# Substitutions in a nanobody against an HTH HARE-type domain

The target is an HTH HARE-type domain-containing protein from Bacillota.

Target sequence: MITQCEAIIEAFKELGGVQTHQEIANWVNKKYGPKWKDFSTPLADMVPVAKGGNKSSTVPDYFRVLERVERGKYRLLNDDI

Starting nanobody: EVQLVESGGGVVQPGRSLRLSCAASGFTFSEHIMHWVRQAPGKGLEWIGWILSEGLTFYNPSLKSLVTISRDDSTNTLYLQMNSLRAEDTAIYYCARPSGDDPNGGLAYWGKGTLVTVSS

Co-folded model of the target and the binder:
Amino acid sequence: MITQCEAIIEAFKELGGVQTHQEIANWVNKKYGPKWKDFSTPLADMVPVAKGGNKSSTVPDYFRVLERVERGKYRLLNDDI
Amino acid sequence: EVQLVESGGGVVQPGRSLRLSCAASGFTFSEHIMHWVRQAPGKGLEWIGWILSEGLTFYNPSLKSLVTISRDDSTNTLYLQMNSLRAEDTAIYYCARPSGDDPNGGLAYWGKGTLVTVSS
Repeated sequence: MITQCEAIIEAFKELGGVQTHQEIANWVNKKYGPKWKDFSTPLADMVPVAKGGNKSSTVPDYFRVLERVERGKYRLLNDDI
Repeated sequence: EVQLVESGGGVVQPGRSLRLSCAASGFTFSEHIMHWVRQAPGKGLEWIGWILSEGLTFYNPSLKSLVTISRDDSTNTLYLQMNSLRAEDTAIYYCARPSGDDPNGGLAYWGKGTLVTVSS
């Protein structure tokens, strides 16, 4: 149905700003139910490889739309880059 | 059944603008990030961009100044606005949707495409 990456992106849009994996998981679980157990690995994998994202992850480049602000904290990249 | 049907392609002169449409059915359109992808003759697929509901978009950096993606969730329709078209924009243009069953988050559902030919 909906992908975890899509749900994560929606959560960042709705919450705004800098978020941790727990904050994203809480929002996603509230809206879609507890479909996914791990949010820390997907957030790290959704960072572009050039910005330190995991190059062996299967997350497609078009979903690598996060930046790491500091350890365990992420935000959406600017959509006007 | 998931269905995506592109329209609006055709022959246009260089420098002109064109708007493509993608009619979606068989799923909850507003829940999904929707994508545009193109394939020029003899070339591989080139990702254009995606849109989440209500205006969060990400674009291929090389195309960002030339395209705008929009959507109308009330009519289940995805749009691609292309401006200042060039001969290299000649391609089949597809709308596409990810599948939750794809472990890669890949695009599992595609339309048949609509051909855009930019020619004098």

All structures and binding outcomes here are computed predictions, with no experiments behind them.

## 1. N104H

The predicted outcome of N104H is a large loss in target engagement. In the binder's CDR3, Asn104 rests against target Thr58 and hydrogen-bonds to it. The histidine mutant cannot be placed reliably on the target, so its contacts offer no explanation. The starting design remains the current lead.

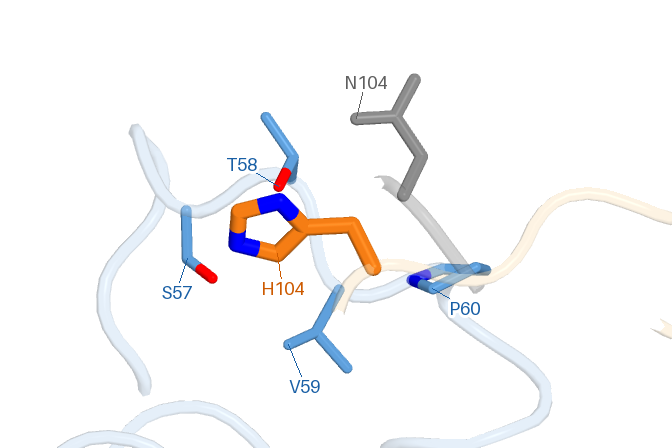
N104H overlaid on the earlier pose, with the old side chain gray, the new one orange and target Ser57 to Pro60 blue. Each close-up shows one of several predicted models, with close polar atoms joined by dashes; the text counts only contacts that most of the models share.

## 2. H32R

According to the prediction, H32R makes the binder better at holding the target. His32 in CDR1 hydrogen-bonds to Glu6 on a target helix. Arginine, longer and positively charged, forms a salt bridge there and also hydrogen-bonds to the backbone of target Met1, which plausibly explains the gain. Elsewhere, binder Lys64 gains a hydrogen bond to the backbone of target Asp79. This mutant becomes the current lead.

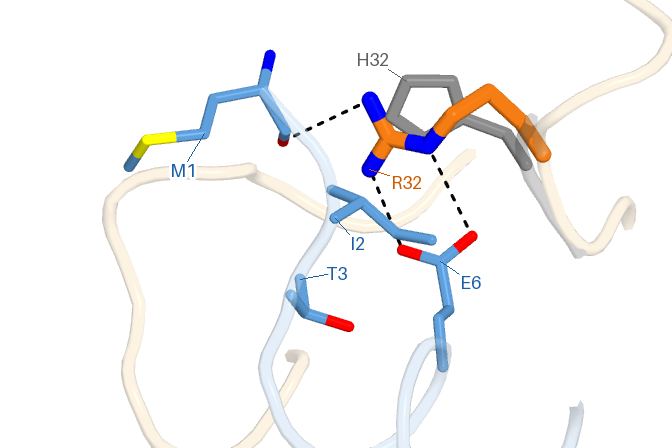
H32R beside target Met1, Ile2, Thr3 and Glu6.

## 3. Y59D, P98Y and G100F

Given Y59D, P98Y and G100F, the mutant is expected to bind far worse than the current lead. Beforehand, the backbone of CDR2 Tyr59 hydrogen-bonds to target Asp79. In CDR3, Pro98 lies against target Glu6 and Phe63, and Gly100 grazes the target's N-terminus. Two new aromatic rings may crowd this loop, but no dependable pose emerges and no single substitution can be blamed.

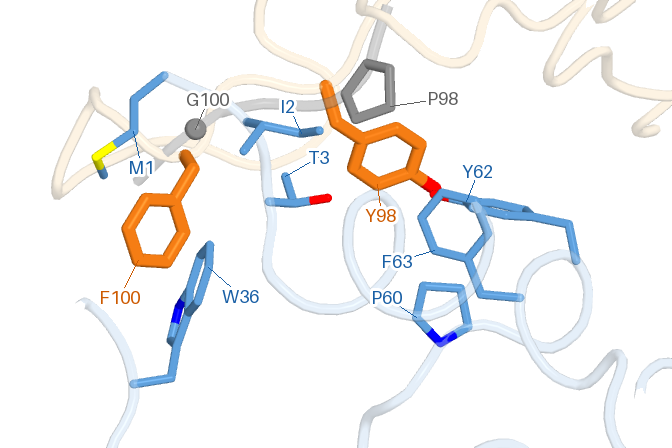
P98Y and G100F overlaid on the earlier pose, with target residues including Met1, Thr3, Tyr62 and Phe63.

## 4. N104H with Arg32 present

N104H, placed in the current lead, leaves predicted binding about where it was. His104 keeps asparagine's hydrogen bond and packing with target Thr58 and also reaches target Val59. The same substitution fares far worse in the starting design, so its effect appears to depend on the surrounding sequence. It is not kept here.

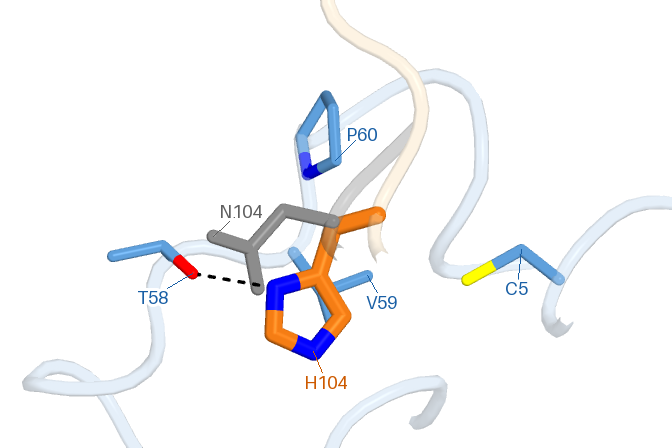
N104H among target Cys5, Thr58, Val59 and Pro60.

## 5. D101L

With D101L, the modelled interface is about as good as the current lead's. Aspartate and leucine both merely brush target Met1, suggesting that this CDR3 position is too peripheral for charge or hydrophobicity to matter much. Asp101 stays.

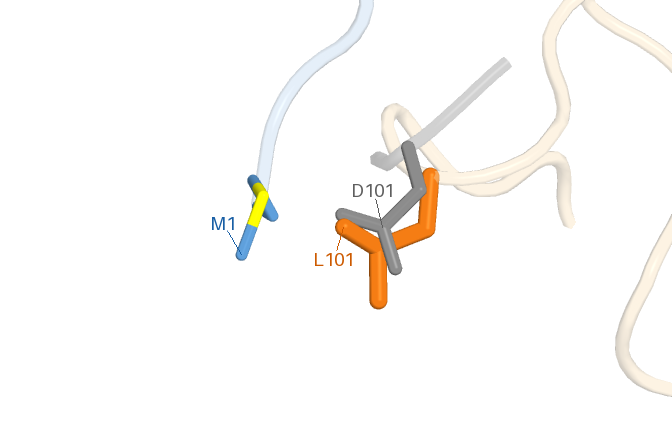
D101L near target Met1.

## 6. I33V and F58Y

In the prediction, I33V with F58Y seems to hurt binding badly. CDR1 Ile33 sits against target Glu6, Ile9 and Phe63, with its backbone hydrogen-bonded to Glu6, while CDR2 Phe58 covers target Val65, Leu77 and Asp79. The mutant's placement is uncertain. Valine may leave a gap, or tyrosine's hydroxyl may fit poorly, but the effects cannot be separated.

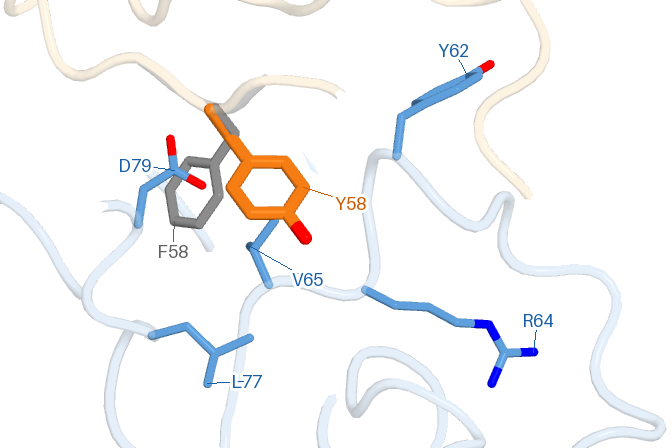
F58Y overlaid on the earlier pose, with target residues including Val65, Leu77 and Asp79.

## 7. L56I

The computed outcome of L56I is a large loss in binding. Both side chains at this CDR2 position lean on target Lys13, and binder Leu52 even gains contact with that lysine. Isoleucine branches closer to the backbone, but the contacts do not explain the drop.

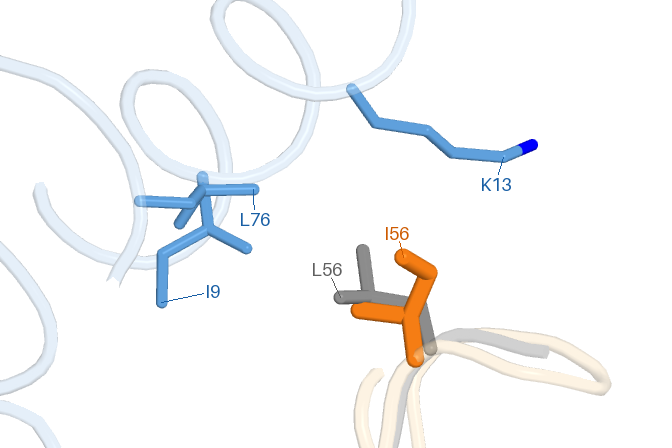
L56I with target Ile9, Lys13 and Leu76.

## 8. R32L, Y59T and G105A

According to the prediction, R32L, Y59T and G105A make the binder much worse at holding the target. Leucine cannot reproduce Arg32's salt bridge to target Glu6 or its hydrogen bond to target Met1. Binder Tyr59 and Gly105 use their backbones to bond to target Asp79 and Tyr62, respectively, and new side chains could disturb that geometry. Without a reliable pose, each substitution's share is unknown.

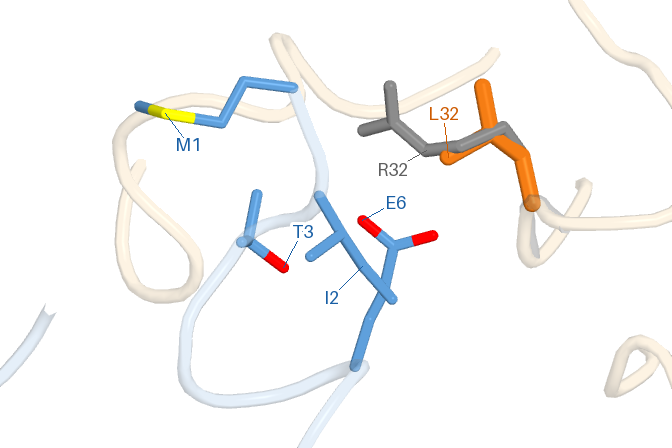
R32L overlaid on the earlier pose beside target Met1, Ile2, Thr3 and Glu6.

## 9. L107V

Given L107V, the mutant is expected to fall short of the current lead in binding. CDR3 Leu107 presses against target Tyr62, whereas the shorter valine hardly reaches it. Hydrophobic character alone is apparently not enough without the length to meet the ring.

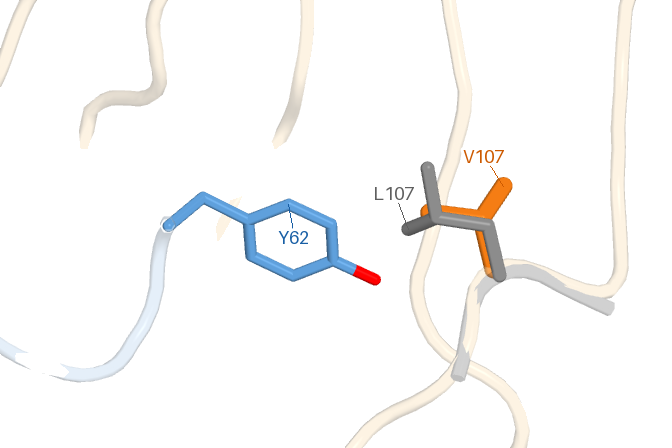
L107V beside target Tyr62.

## 10. L56Y

L56Y shifts predicted binding unfavorably. Tyrosine keeps the contact with target Lys13 and adds target Leu76. Binder Leu52 also meets Lys13, but binder Phe58 loses target Leu77. The larger ring may unsettle neighboring packing, so new contacts need not mean a better interface.

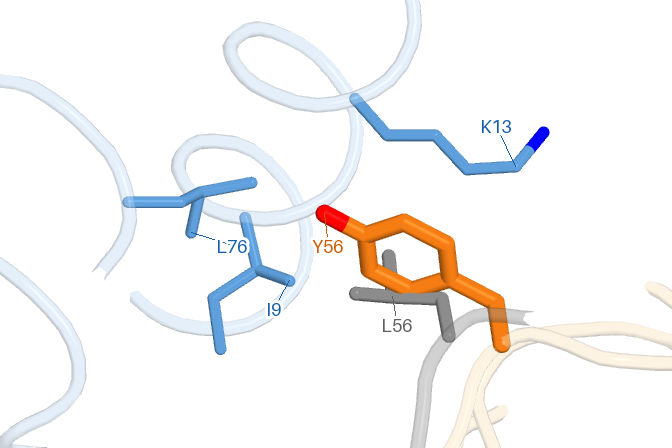
L56Y with target Ile9, Lys13 and Leu76.

## 11. P98L

With P98L, the modelled interface is far worse than the current lead's. Leucine retains proline's contacts with target Glu6 and Phe63 and adds Thr3 and Tyr62. However, binder Leu107 loses its hold on Tyr62, and binder Lys64 loses its hydrogen bond to target Asp79. A side chain this long may compete with its neighbors for space.

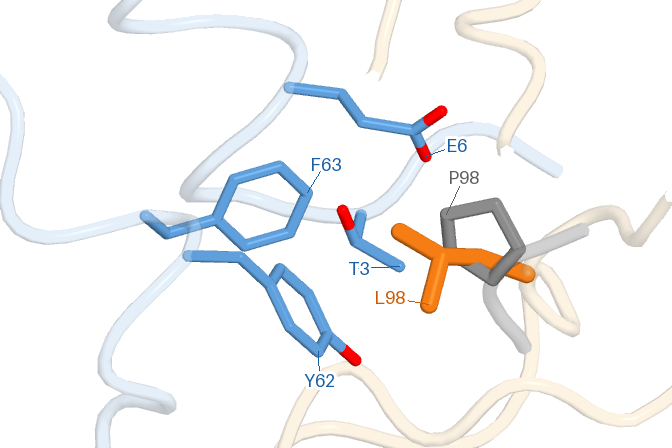
P98L among target Thr3, Glu6, Tyr62 and Phe63.

## 12. Y59V

Y59V seems to hurt predicted binding severely. The backbone hydrogen bond from binder Tyr59 to target Asp79 disappears, and valine only skims target Ile81, which binder Phe58 now contacts. Valine has the same backbone atoms, so the tyrosine side chain may help hold them in position.

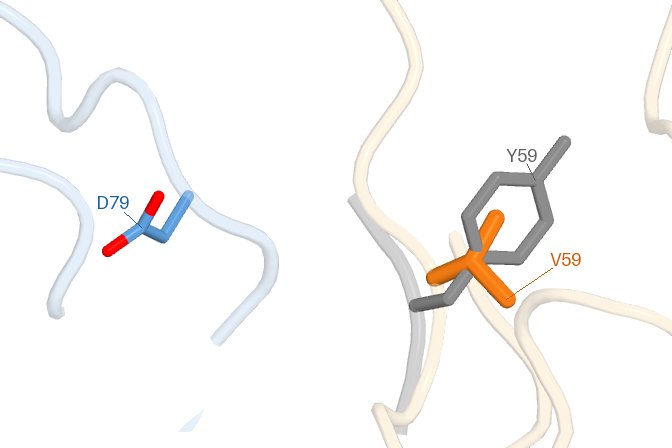
Y59V near target Asp79.

## 13. W50F

The predicted outcome of W50F is a large loss in target engagement. CDR2 Trp50 spans target Ile9, Tyr62, Phe63 and Val65 and hydrogen-bonds to the backbone of Tyr62. Phenylalanine is smaller and lacks the indole NH donor. Either difference could matter, although the mutant has no trustworthy pose to inspect.

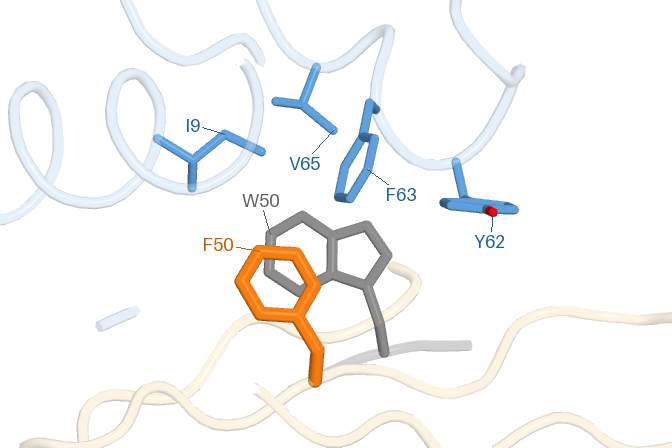
W50F with target Ile9, Tyr62, Phe63 and Val65.

## 14. S53W

According to the prediction, S53W greatly weakens the binder's hold. Ser53 in CDR2 makes only glancing contact with target Lys13, and the mutant cannot be positioned with confidence. Tryptophan may be too bulky here, since a light contact does not guarantee spare room.

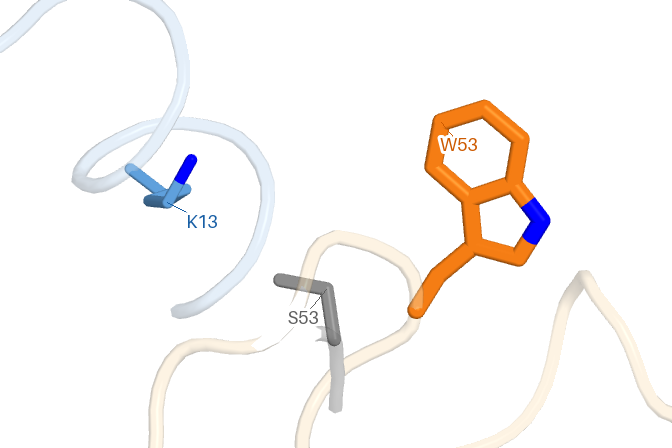
S53W beside target Lys13.

## 15. P98V, N104H and G106E

Given P98V, N104H and G106E, the mutant is expected to bind better than the current lead, which still carries only H32R. Val98 contacts target Tyr62 and Phe63, where proline meets Glu6 and Phe63. His104 preserves the hydrogen bond and packing with target Thr58, and Glu106, like glycine, only grazes Tyr62. Binder Lys64 loses its bond to target Asp79.

Compact valine may fit where leucine does not, as binder Leu107 keeps its packing this time. Still, the gain belongs to the combination, and all three substitutions are carried forward.

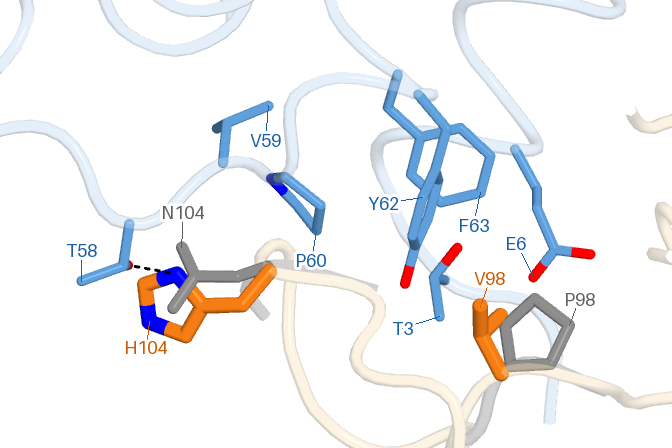
N104H and P98V with target residues including Glu6, Thr58, Tyr62 and Phe63.

## 16. S99D and D102N

S99D and D102N, placed in the current lead, shift predicted binding favorably. Neither does much directly: position 99 trades a faint contact with target Thr3 for one with Met1, and position 102 gives up its light touch on target Thr3 and Gln4.

Elsewhere, binder Pro103 gains a backbone-to-backbone hydrogen bond with target Cys5, while binder Val98 and Ser53 settle against target Glu6 and Lys13, respectively. The hydrogen bonds from binder Arg32 to target Met1 and from binder Gly105 to target Tyr62 are lost. The pair may act by reshaping CDR3, and both are kept.

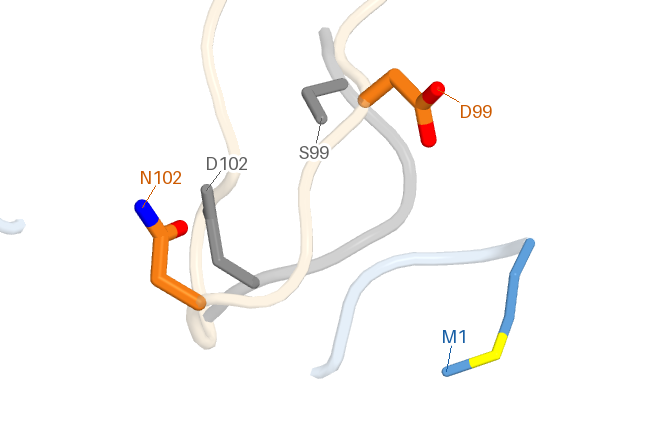
S99D and D102N with target Met1.

## The final design and what the target wants

The best design carries H32R, P98V, S99D, D102N, N104H and G106E. It has a confidently modelled interface and is predicted to bind far better than the start.

Final sequence: EVQLVESGGGVVQPGRSLRLSCAASGFTFSERIMHWVRQAPGKGLEWIGWILSEGLTFYNPSLKSLVTISRDDSTNTLYLQMNSLRAEDTAIYYCARVDGDNPHGELAYWGKGTLVTVSS

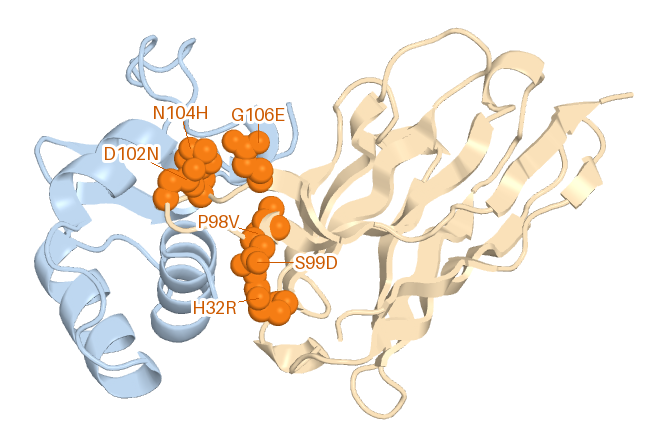
The final complex, with the target pale blue, the binder pale orange and side chains that differ from the start as orange spheres.

The predictions favor hydrophobic and aromatic cover over target Ile9, Tyr62, Phe63 and Val65, supplied by binder Ile33, His35, Trp47, Trp50, Phe58 and Leu107. Single substitutions support keeping tryptophan at 50 and leucine's reach at 107, along with leucine at 56 against target Lys13 and tyrosine at 59.

They also favor a long, positive side chain at binder position 32 to pair with target Glu6. In the final model, binder Lys64 makes another salt bridge, with target Asp80.

In CDR3, the favored arrangement has a compact residue at 98, the Pro103 backbone bonded to target Gln4 and Cys5, and a hydrogen-bonding side chain at 104 against the target's Thr58 loop. These CDR3 gains come from combined substitutions and are best kept together. The predictions argue against added bulk at binder positions 53, 56 and 98, smaller side chains at 50 and 107, and beta-branched replacements at 56 and 59.